# Editing an antibody against the quinol monooxygenase YgiN

The target was YgiN, a quinol monooxygenase from Pseudomonadota. Its site combined beta strands with neighbouring helical and loop residues, presenting both hydrophobic and charged side chains to an antibody Fv.

Target sequence, possibly one domain of the protein: MNAPLVIIALVRARPGAQAELLAAQTRLVQETRKAPGCIRYELNLSEDGSGRVAFVEQWESPALWQQHMQSPYMQAFRDSAGHLIGEFDLLQMRQAA

Starting Fv: VH: EVQLVESGGGLVQPGGSLRLSCAASGFTFSDYKMNWVRQAPGKGLEWVGQIRYKPLFYTTHYAESVKGRFTISRDDSKNSLYLQMNSLKTEDTAVYYCARNGLDTFSIDYWGQGTTVTVSS VL: DIVMTQTPLSLSVTPGQPASISCKSSQSVVGWFNNILLNWVLQKPGQSPQRLIYEASNRDSGVPDRFSGSGSGTDFTLKISRVEAEDVGVYYCMQQVQGITFGQGTKLEIK

Here is the predicted structure of the unmutated complex.
């Protein structure tokens, strides 16, 4: 594969959990940016008033992204903050231009 | 408070077409993924398909039994969900329910009253 | 597709007695965030379906505490501690981890 893997992850907290989830997600960003193959890992707040956030990610390969998804720090995030998540959708894409 | 009201059911011949509507009220419709679920006479519940919302590009997913024949759409300005049914078969005879996907439970949380579609010669 | 299998398919219960319904999935219904995407739905006679239990064990608002859900992984149970006449109908388990599929339904009757 020559083009980077692109991931768009859309997340919304359960009612009342937005601040706590955002704090946990911010810590996750810090760990993820150190990961092998991470080209870009950005946490973005929607401006539409919904409270939704978007992760915009680029990875050198699908294998390295899978390694990130199975990492101890990701498991720690799921264990400590997963219950705060009310909605989650993930788009796996390749860069076309 | 949350209300989902289906309409557009009726009698149609095999091979025909029909368009169902679902009017939503009591919540911010554009924030929710929406489903169609059907129930054939005397049978259990069967998922038909789902439409996502604007941030997910209104993408749709369908049960294999209806793929290529049914199209789900929505108009967020009218708080309305639609099901276009083409190439109808007798096995499509059912009550069709509009169903909302809850934001904080990852699952259907409210159902409409249903509208009846009968496909018969 | 994840197949949901309910047992029994029909249940006749004396009022005031307990009832138990089993639901087994062909694959885990635990989501990526360790949440259990297993619901119980009741369809009373002549009515549309209504959700009773979400995430395996959480009662929806207004659901009496005689209803309880339990289970993990692939094996789930809905219990009614004391069946009442208003509990008659068809109970479905459903999963929403991979598409949406329903169990066959369990018809609860009063004898």

All structures and effects on binding were computed, and none was tested experimentally. The prefixes H: and L: mark the antibody's heavy and light chains, each numbered sequentially, while unprefixed residues belong to the target. Each mutant was made from and compared with the parent sequence, the best design up to that point.

## Mutant 1

The edit was H:leucine 56 to isoleucine, in the CDR-H2 loop, where leucine rested against Leu10, Asp89 and Leu91. Our model estimated that binding hardly changed, so the parent sequence stayed. Isoleucine lost Leu10 while H:Tyr53 gained a hydrogen bond to Asp89, perhaps an even trade.

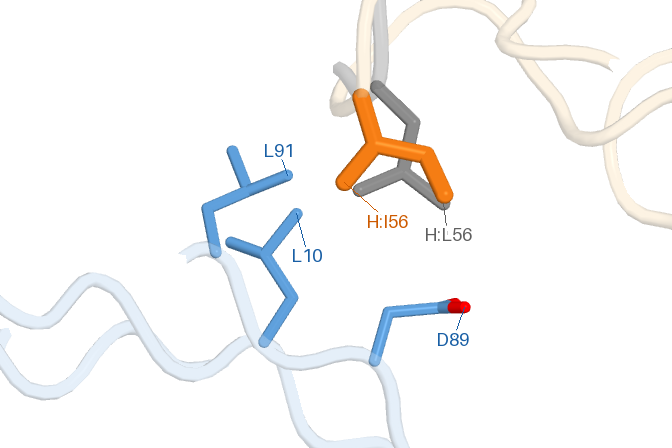
H:leucine 56 (gray) to isoleucine (orange), with target Leu10, Asp89 and Leu91 in blue. Each close-up shows one of several predicted models, with close polar atoms joined by dashes; the description keeps to bonds found in a majority of the models.

## Mutant 2

H:tyrosine 53 to isoleucine was paired with L:tryptophan 32 to aspartate. The CDR-H2 tyrosine lay against Arg52 and Glu87, hydrogen-bonding to the latter. The CDR-L1 tryptophan covered Met69, Met74 and Arg78, with a backbone hydrogen bond to Arg78.

Predicted affinity showed no real departure from the parent sequence, and neither edit was kept. Isoleucine only grazed the target, and aspartate retained just the backbone bond. H:Leu103 lost its packing against Arg12, while H:Asp31 gained a salt bridge to Arg52. Both aromatic rings appeared replaceable.

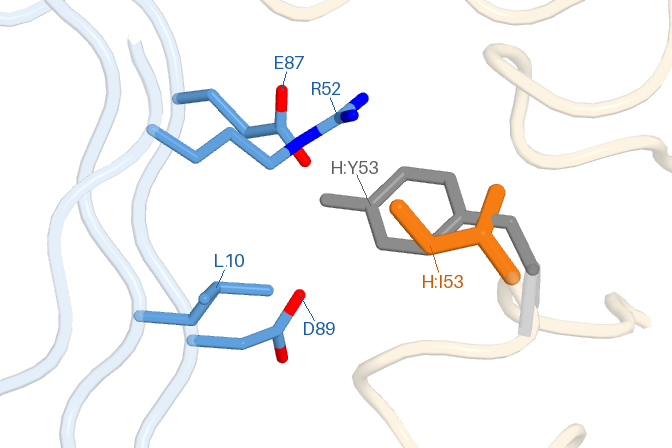
H:tyrosine 53 to isoleucine, with target Leu10, Arg52, Glu87 and Asp89.

## Mutant 3

H:proline 55 to isoleucine altered a CDR-H2 residue that brushed Leu10 and Arg52. With it in place, the target was predicted to be engaged about as well as by the parent sequence, which was retained. Isoleucine packed against both residues, so closer contact alone was apparently not enough.

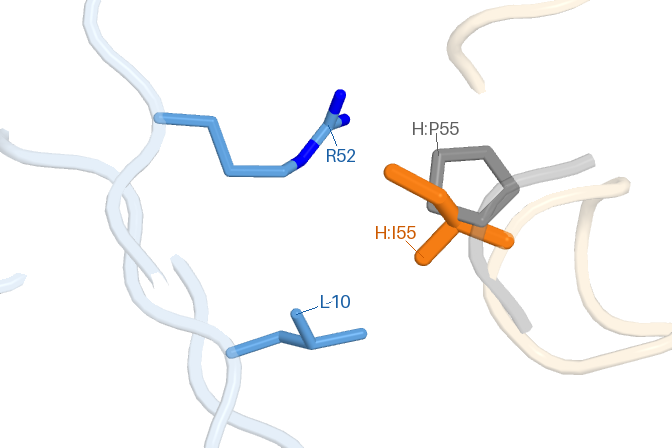
H:proline 55 to isoleucine, with target Leu10 and Arg52.

## Mutant 4

This mutant combined H:tyrosine 53 to lysine, L:phenylalanine 33 to valine and L:glutamate 55 to phenylalanine. The tyrosine contacted Arg52 and Glu87, the CDR-L1 phenylalanine sat against Gly82, Ile85 and Phe88, and the CDR-L2 glutamate formed a salt bridge with Arg14.

Our model estimated that the edits diminished binding, and they were dropped. No reliable bound structure emerged. Shrinking a hydrophobic side chain or removing a charge pair could have hurt, but no single edit could be blamed.

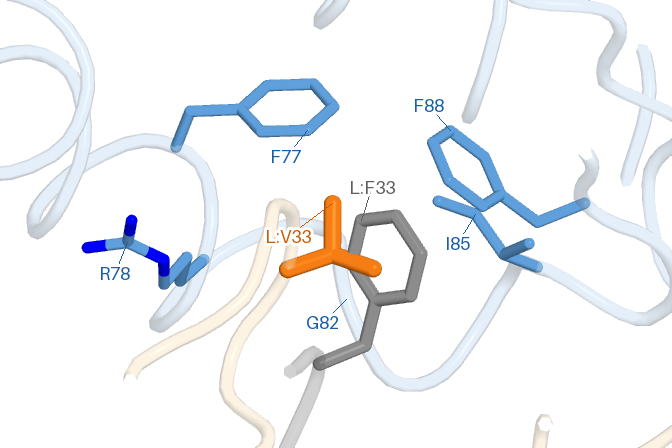
L:phenylalanine 33 to valine, with target Phe77, Arg78, Gly82, Ile85 and Phe88.

## Mutant 5

The edits were H:tyrosine 32 to histidine, H:leucine 56 to methionine and L:tryptophan 32 to glutamine. The CDR-H1 tyrosine had no stable target contact. The leucine touched Leu10, Asp89 and Leu91, and the tryptophan Met69, Met74 and Arg78.

Predicted affinity improved, and all three entered the parent sequence. Methionine kept leucine's partners and added Leu90, glutamine packed against Phe88, and histidine found no steady partner. Methionine's longer, flexible side chain may have fitted the strand surface better, although its contribution was not isolated.

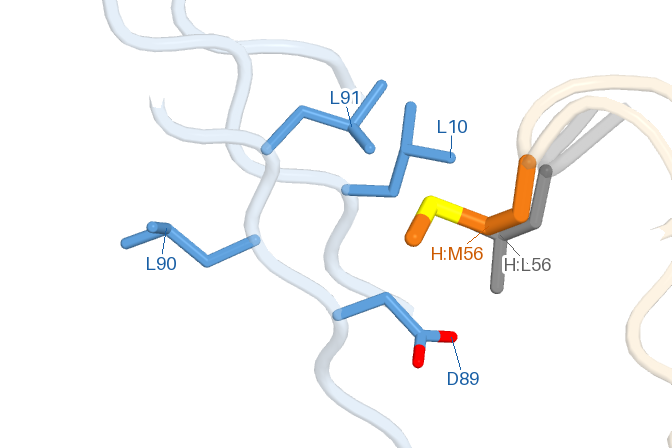
H:leucine 56 to methionine, with target Leu10, Asp89, Leu90 and Leu91.

## Mutant 6

L:asparagine 35 to lysine changed a CDR-L1 residue in marginal contact with Arg14. With lysine in place, modelled binding was weaker, so asparagine stayed. Lysine merely skimmed Gly82, His83 and Ile85, while H:Pro55 gained packing against Leu10. Positive charge near Arg14 may have been unfavorable, but the contacts gave no clear explanation.

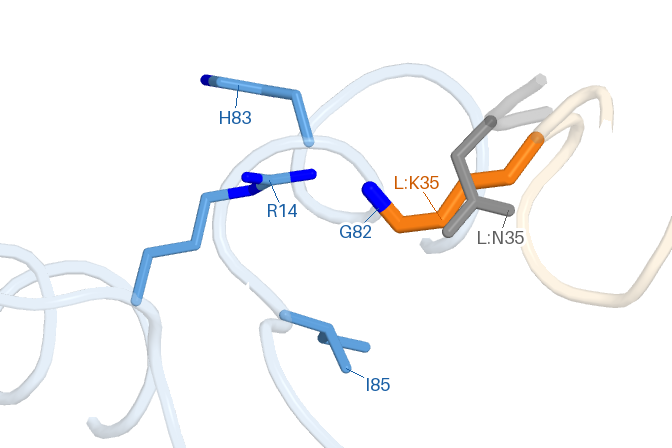
L:asparagine 35 to lysine, with target Arg14, Gly82, His83 and Ile85.

## Mutant 7

H:tyrosine 53 to isoleucine returned, alongside L:glutamine 96 to serine in CDR-L3. The tyrosine still lay against Arg52 and Glu87 but now hydrogen-bonded to Asp89. The glutamine had no lasting target contact.

Our model estimated that the pair boosted binding, and both were carried forward. H:Ile53 and H:Pro55 settled against Leu10, while serine made no steady contact. A small hydrophobic cluster around Leu10 may have helped, though an indirect effect of serine remained possible.

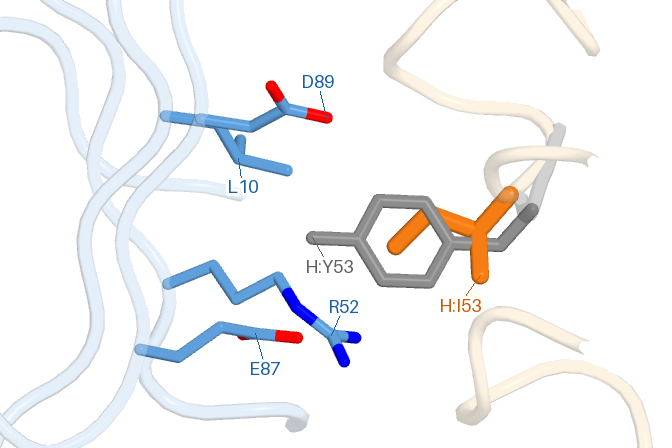
H:tyrosine 53 to isoleucine, with target Leu10, Arg52, Glu87 and Asp89.

## Mutant 8

H:arginine 52 to histidine replaced a CDR-H2 residue that packed against Asp89 and formed a salt bridge with it. Predicted affinity declined sharply, and the edit was rejected. The complex could not be modelled with confidence. Histidine, shorter and mostly neutral, probably could not sustain the charge pair.

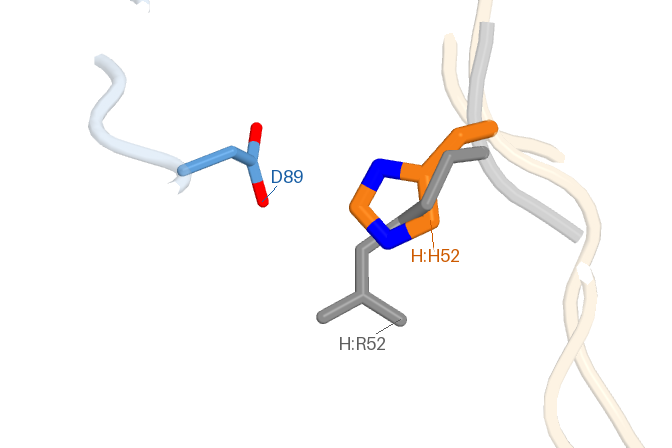
H:arginine 52 to histidine, with target Asp89.

## Mutant 9

H:arginine 52 to histidine was combined with L:phenylalanine 33 to serine. The arginine paired with Asp89, and the ring touched Gly82, Ile85 and Phe88. With both edits in place, the target was predicted to be engaged far less well, and neither was kept. The antibody's placement was again uncertain. Since histidine alone had caused a large decline, serine's share was unknown.

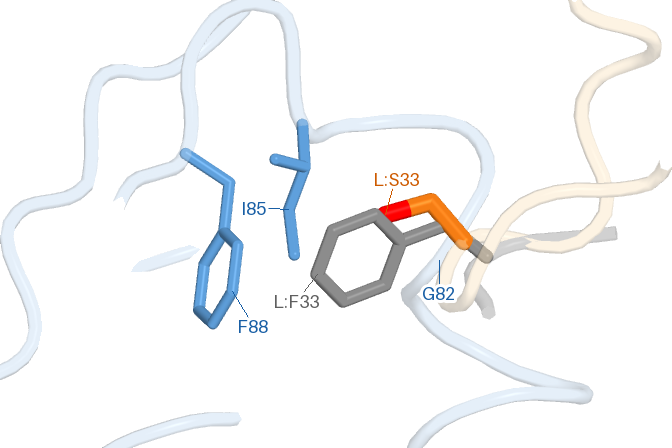
L:phenylalanine 33 to serine, laid onto the parent sequence's pose, with target Gly82, Ile85 and Phe88.

## Mutant 10

The edit was H:aspartate 104 to alanine, in CDR-H3. Aspartate made a backbone hydrogen bond to Arg14 and leaned on Pro15. Our model estimated that the edit diminished binding, so it was discarded. Alanine kept the bond but not the Pro15 contact. A polar side chain may have suited the surroundings of Arg14 better, though the contacts did not establish a cause.

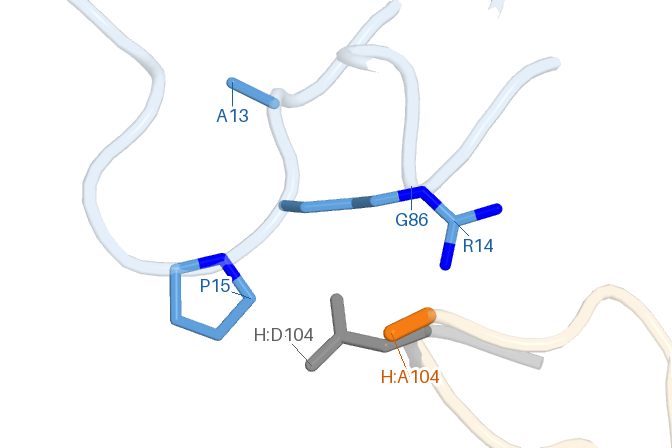
H:aspartate 104 to alanine, with target Ala13, Arg14, Pro15 and Gly86.

## Mutant 11

H:isoleucine 53 to glutamate came with H:leucine 103 to histidine. The isoleucine rested on Leu10, and the CDR-H3 leucine lightly touched Arg12, Arg52, Gly86 and Glu87.

Predicted affinity fell far below that of the parent sequence, which stood. Histidine packed against and hydrogen-bonded to Arg12 and Glu87. Glutamate formed a salt bridge with Arg52 but sat close to the negative Glu87 and Asp89. Meanwhile H:Asp31 lost its bonds to Arg52, and H:Lys33 its hydrogen bond to the Phe88 backbone. Repulsion and these losses probably outweighed the new bonds.

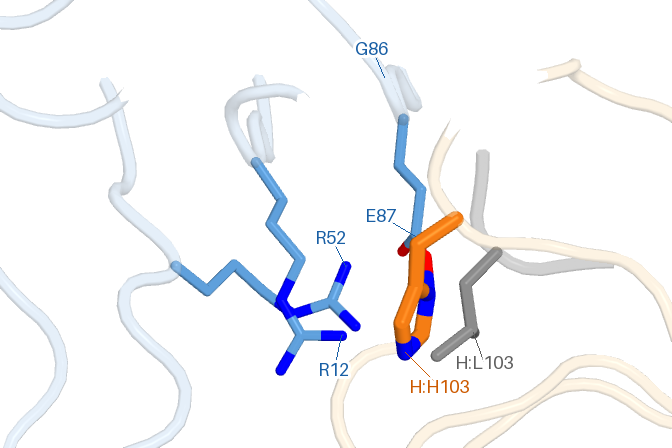
H:leucine 103 to histidine, with target Arg12, Arg52, Gly86 and Glu87.

## Mutant 12

The edits were H:aspartate 31 to glycine and L:asparagine 35 to aspartate. The CDR-H1 aspartate held Arg52 through a salt bridge and a backbone hydrogen bond, while the asparagine grazed Arg14. With these edits in place, computed binding was much weaker, and both were dropped. No dependable pose was found. Losing the charge pair and loosening the loop with glycine were plausible causes, but the light-chain edit could also have contributed.

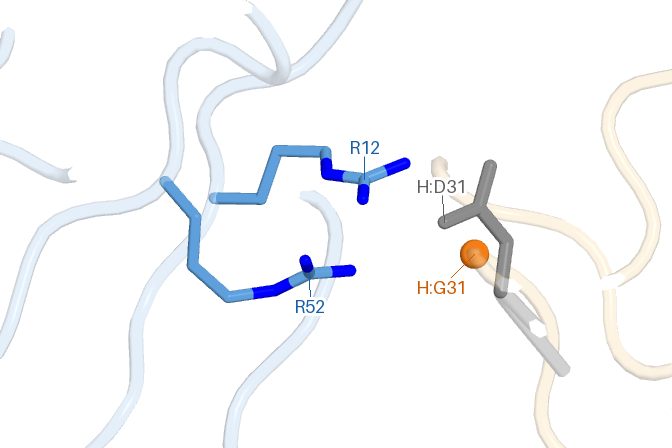
H:aspartate 31 to glycine, with target Arg12 and Arg52.

## Mutant 13

H:aspartate 104 to asparagine revisited the residue touching Arg14 and Pro15. Our model estimated that this boosted binding, and it joined the parent sequence. The backbone bond to Arg14 remained, the Pro15 contact went, and H:Phe106 stopped packing against Phe88. Alanine had also lost Pro15, so that contact could not explain the difference. The position may have preferred a neutral, polar group of aspartate's size.

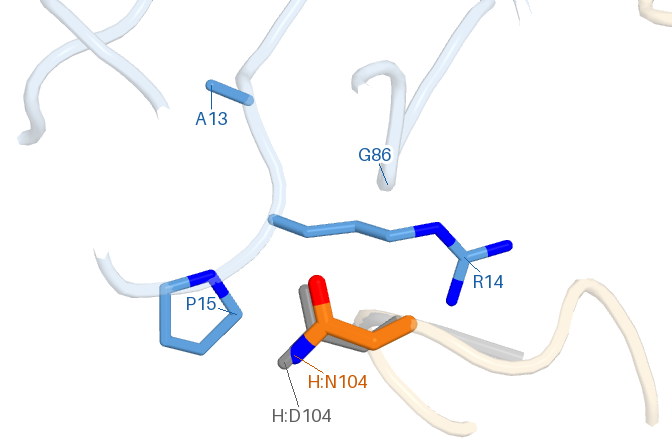
H:aspartate 104 to asparagine, with target Ala13, Arg14, Pro15 and Gly86.

## Mutant 14

H:asparagine 101 to tyrosine changed a CDR-H3 residue with no persistent target contact. Predicted affinity improved over the parent sequence, and the edit was adopted. Tyrosine made no steady contact either, but H:Asp31 gained a salt bridge to Arg12, and H:Lys33 lost contacts with Phe88 and Asp89. The benefit was presumably indirect, perhaps through loop shape.

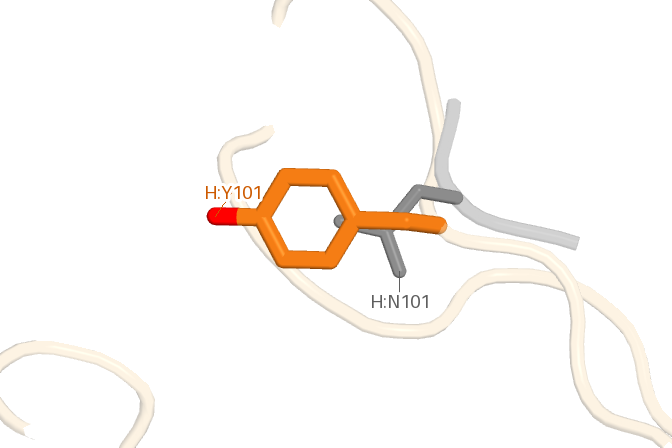
H:asparagine 101 to tyrosine, with no target residue near enough to draw.

## Mutant 15

H:phenylalanine 106 to glutamine replaced a CDR-H3 ring lying across Ile85, Gly86 and Glu87. With glutamine in place, the target was predicted to be engaged less well, so phenylalanine stayed. Glutamine only brushed Ile85, Gly86 and Phe88, and H:Asp31 lost its bridge to Arg12. New packing of H:Lys33 against Asp89 and H:Arg52 against Leu91 apparently could not make up for the broad, flat ring.

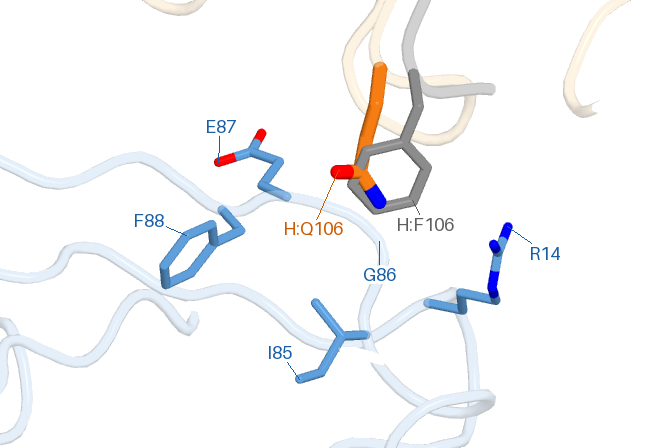
H:phenylalanine 106 to glutamine, with target Arg14, Ile85, Gly86, Glu87 and Phe88.

## The final design and what the target wants

Mutant 14 was the best overall, with far better predicted binding than the start. It carried H:His32, H:Ile53, H:Met56, H:Tyr101, H:Asn104, L:Gln32 and L:Ser96.

Final Fv: VH: EVQLVESGGGLVQPGGSLRLSCAASGFTFSDHKMNWVRQAPGKGLEWVGQIRIKPMFYTTHYAESVKGRFTISRDDSKNSLYLQMNSLKTEDTAVYYCARYGLNTFSIDYWGQGTTVTVSS VL: DIVMTQTPLSLSVTPGQPASISCKSSQSVVGQFNNILLNWVLQKPGQSPQRLIYEASNRDSGVPDRFSGSGSGTDFTLKISRVEAEDVGVYYCMQSVQGITFGQGTKLEIK

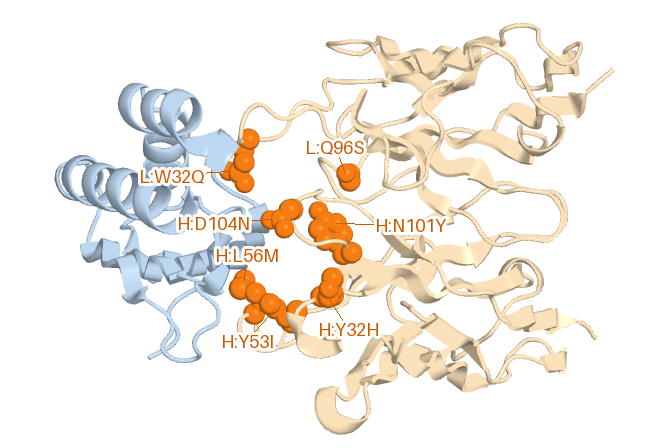
The final complex, with the target pale blue, the binder pale orange and side chains differing from the start as orange spheres.

The predictions favored hydrophobic cover on the target's strands: an aromatic ring at H:106 over Ile85 to Glu87, and H:Ile53, H:Pro55, H:Met56 and H:Phe57 across the patch around Leu10 and Leu91. They also favored matched charges, most clearly H:Arg52 opposite Asp89. In CDR-H3, they preferred a neutral amide at H:104 and tyrosine at H:101.

Support was less direct for H:Asp31 facing Arg12 and Arg52, L:Glu55 facing Arg14, and L:Phe33 against Ile85 and Phe88. Like H:Ile53 and H:Met56, these were tested only in combined edits.

The predictions argued against replacing H:Arg52 with histidine, trading the H:106 ring for glutamine, trimming H:104 to alanine or putting lysine at L:35. More tentatively, they disfavored an acid at H:53, where one salt bridge came with two negatively charged neighbours.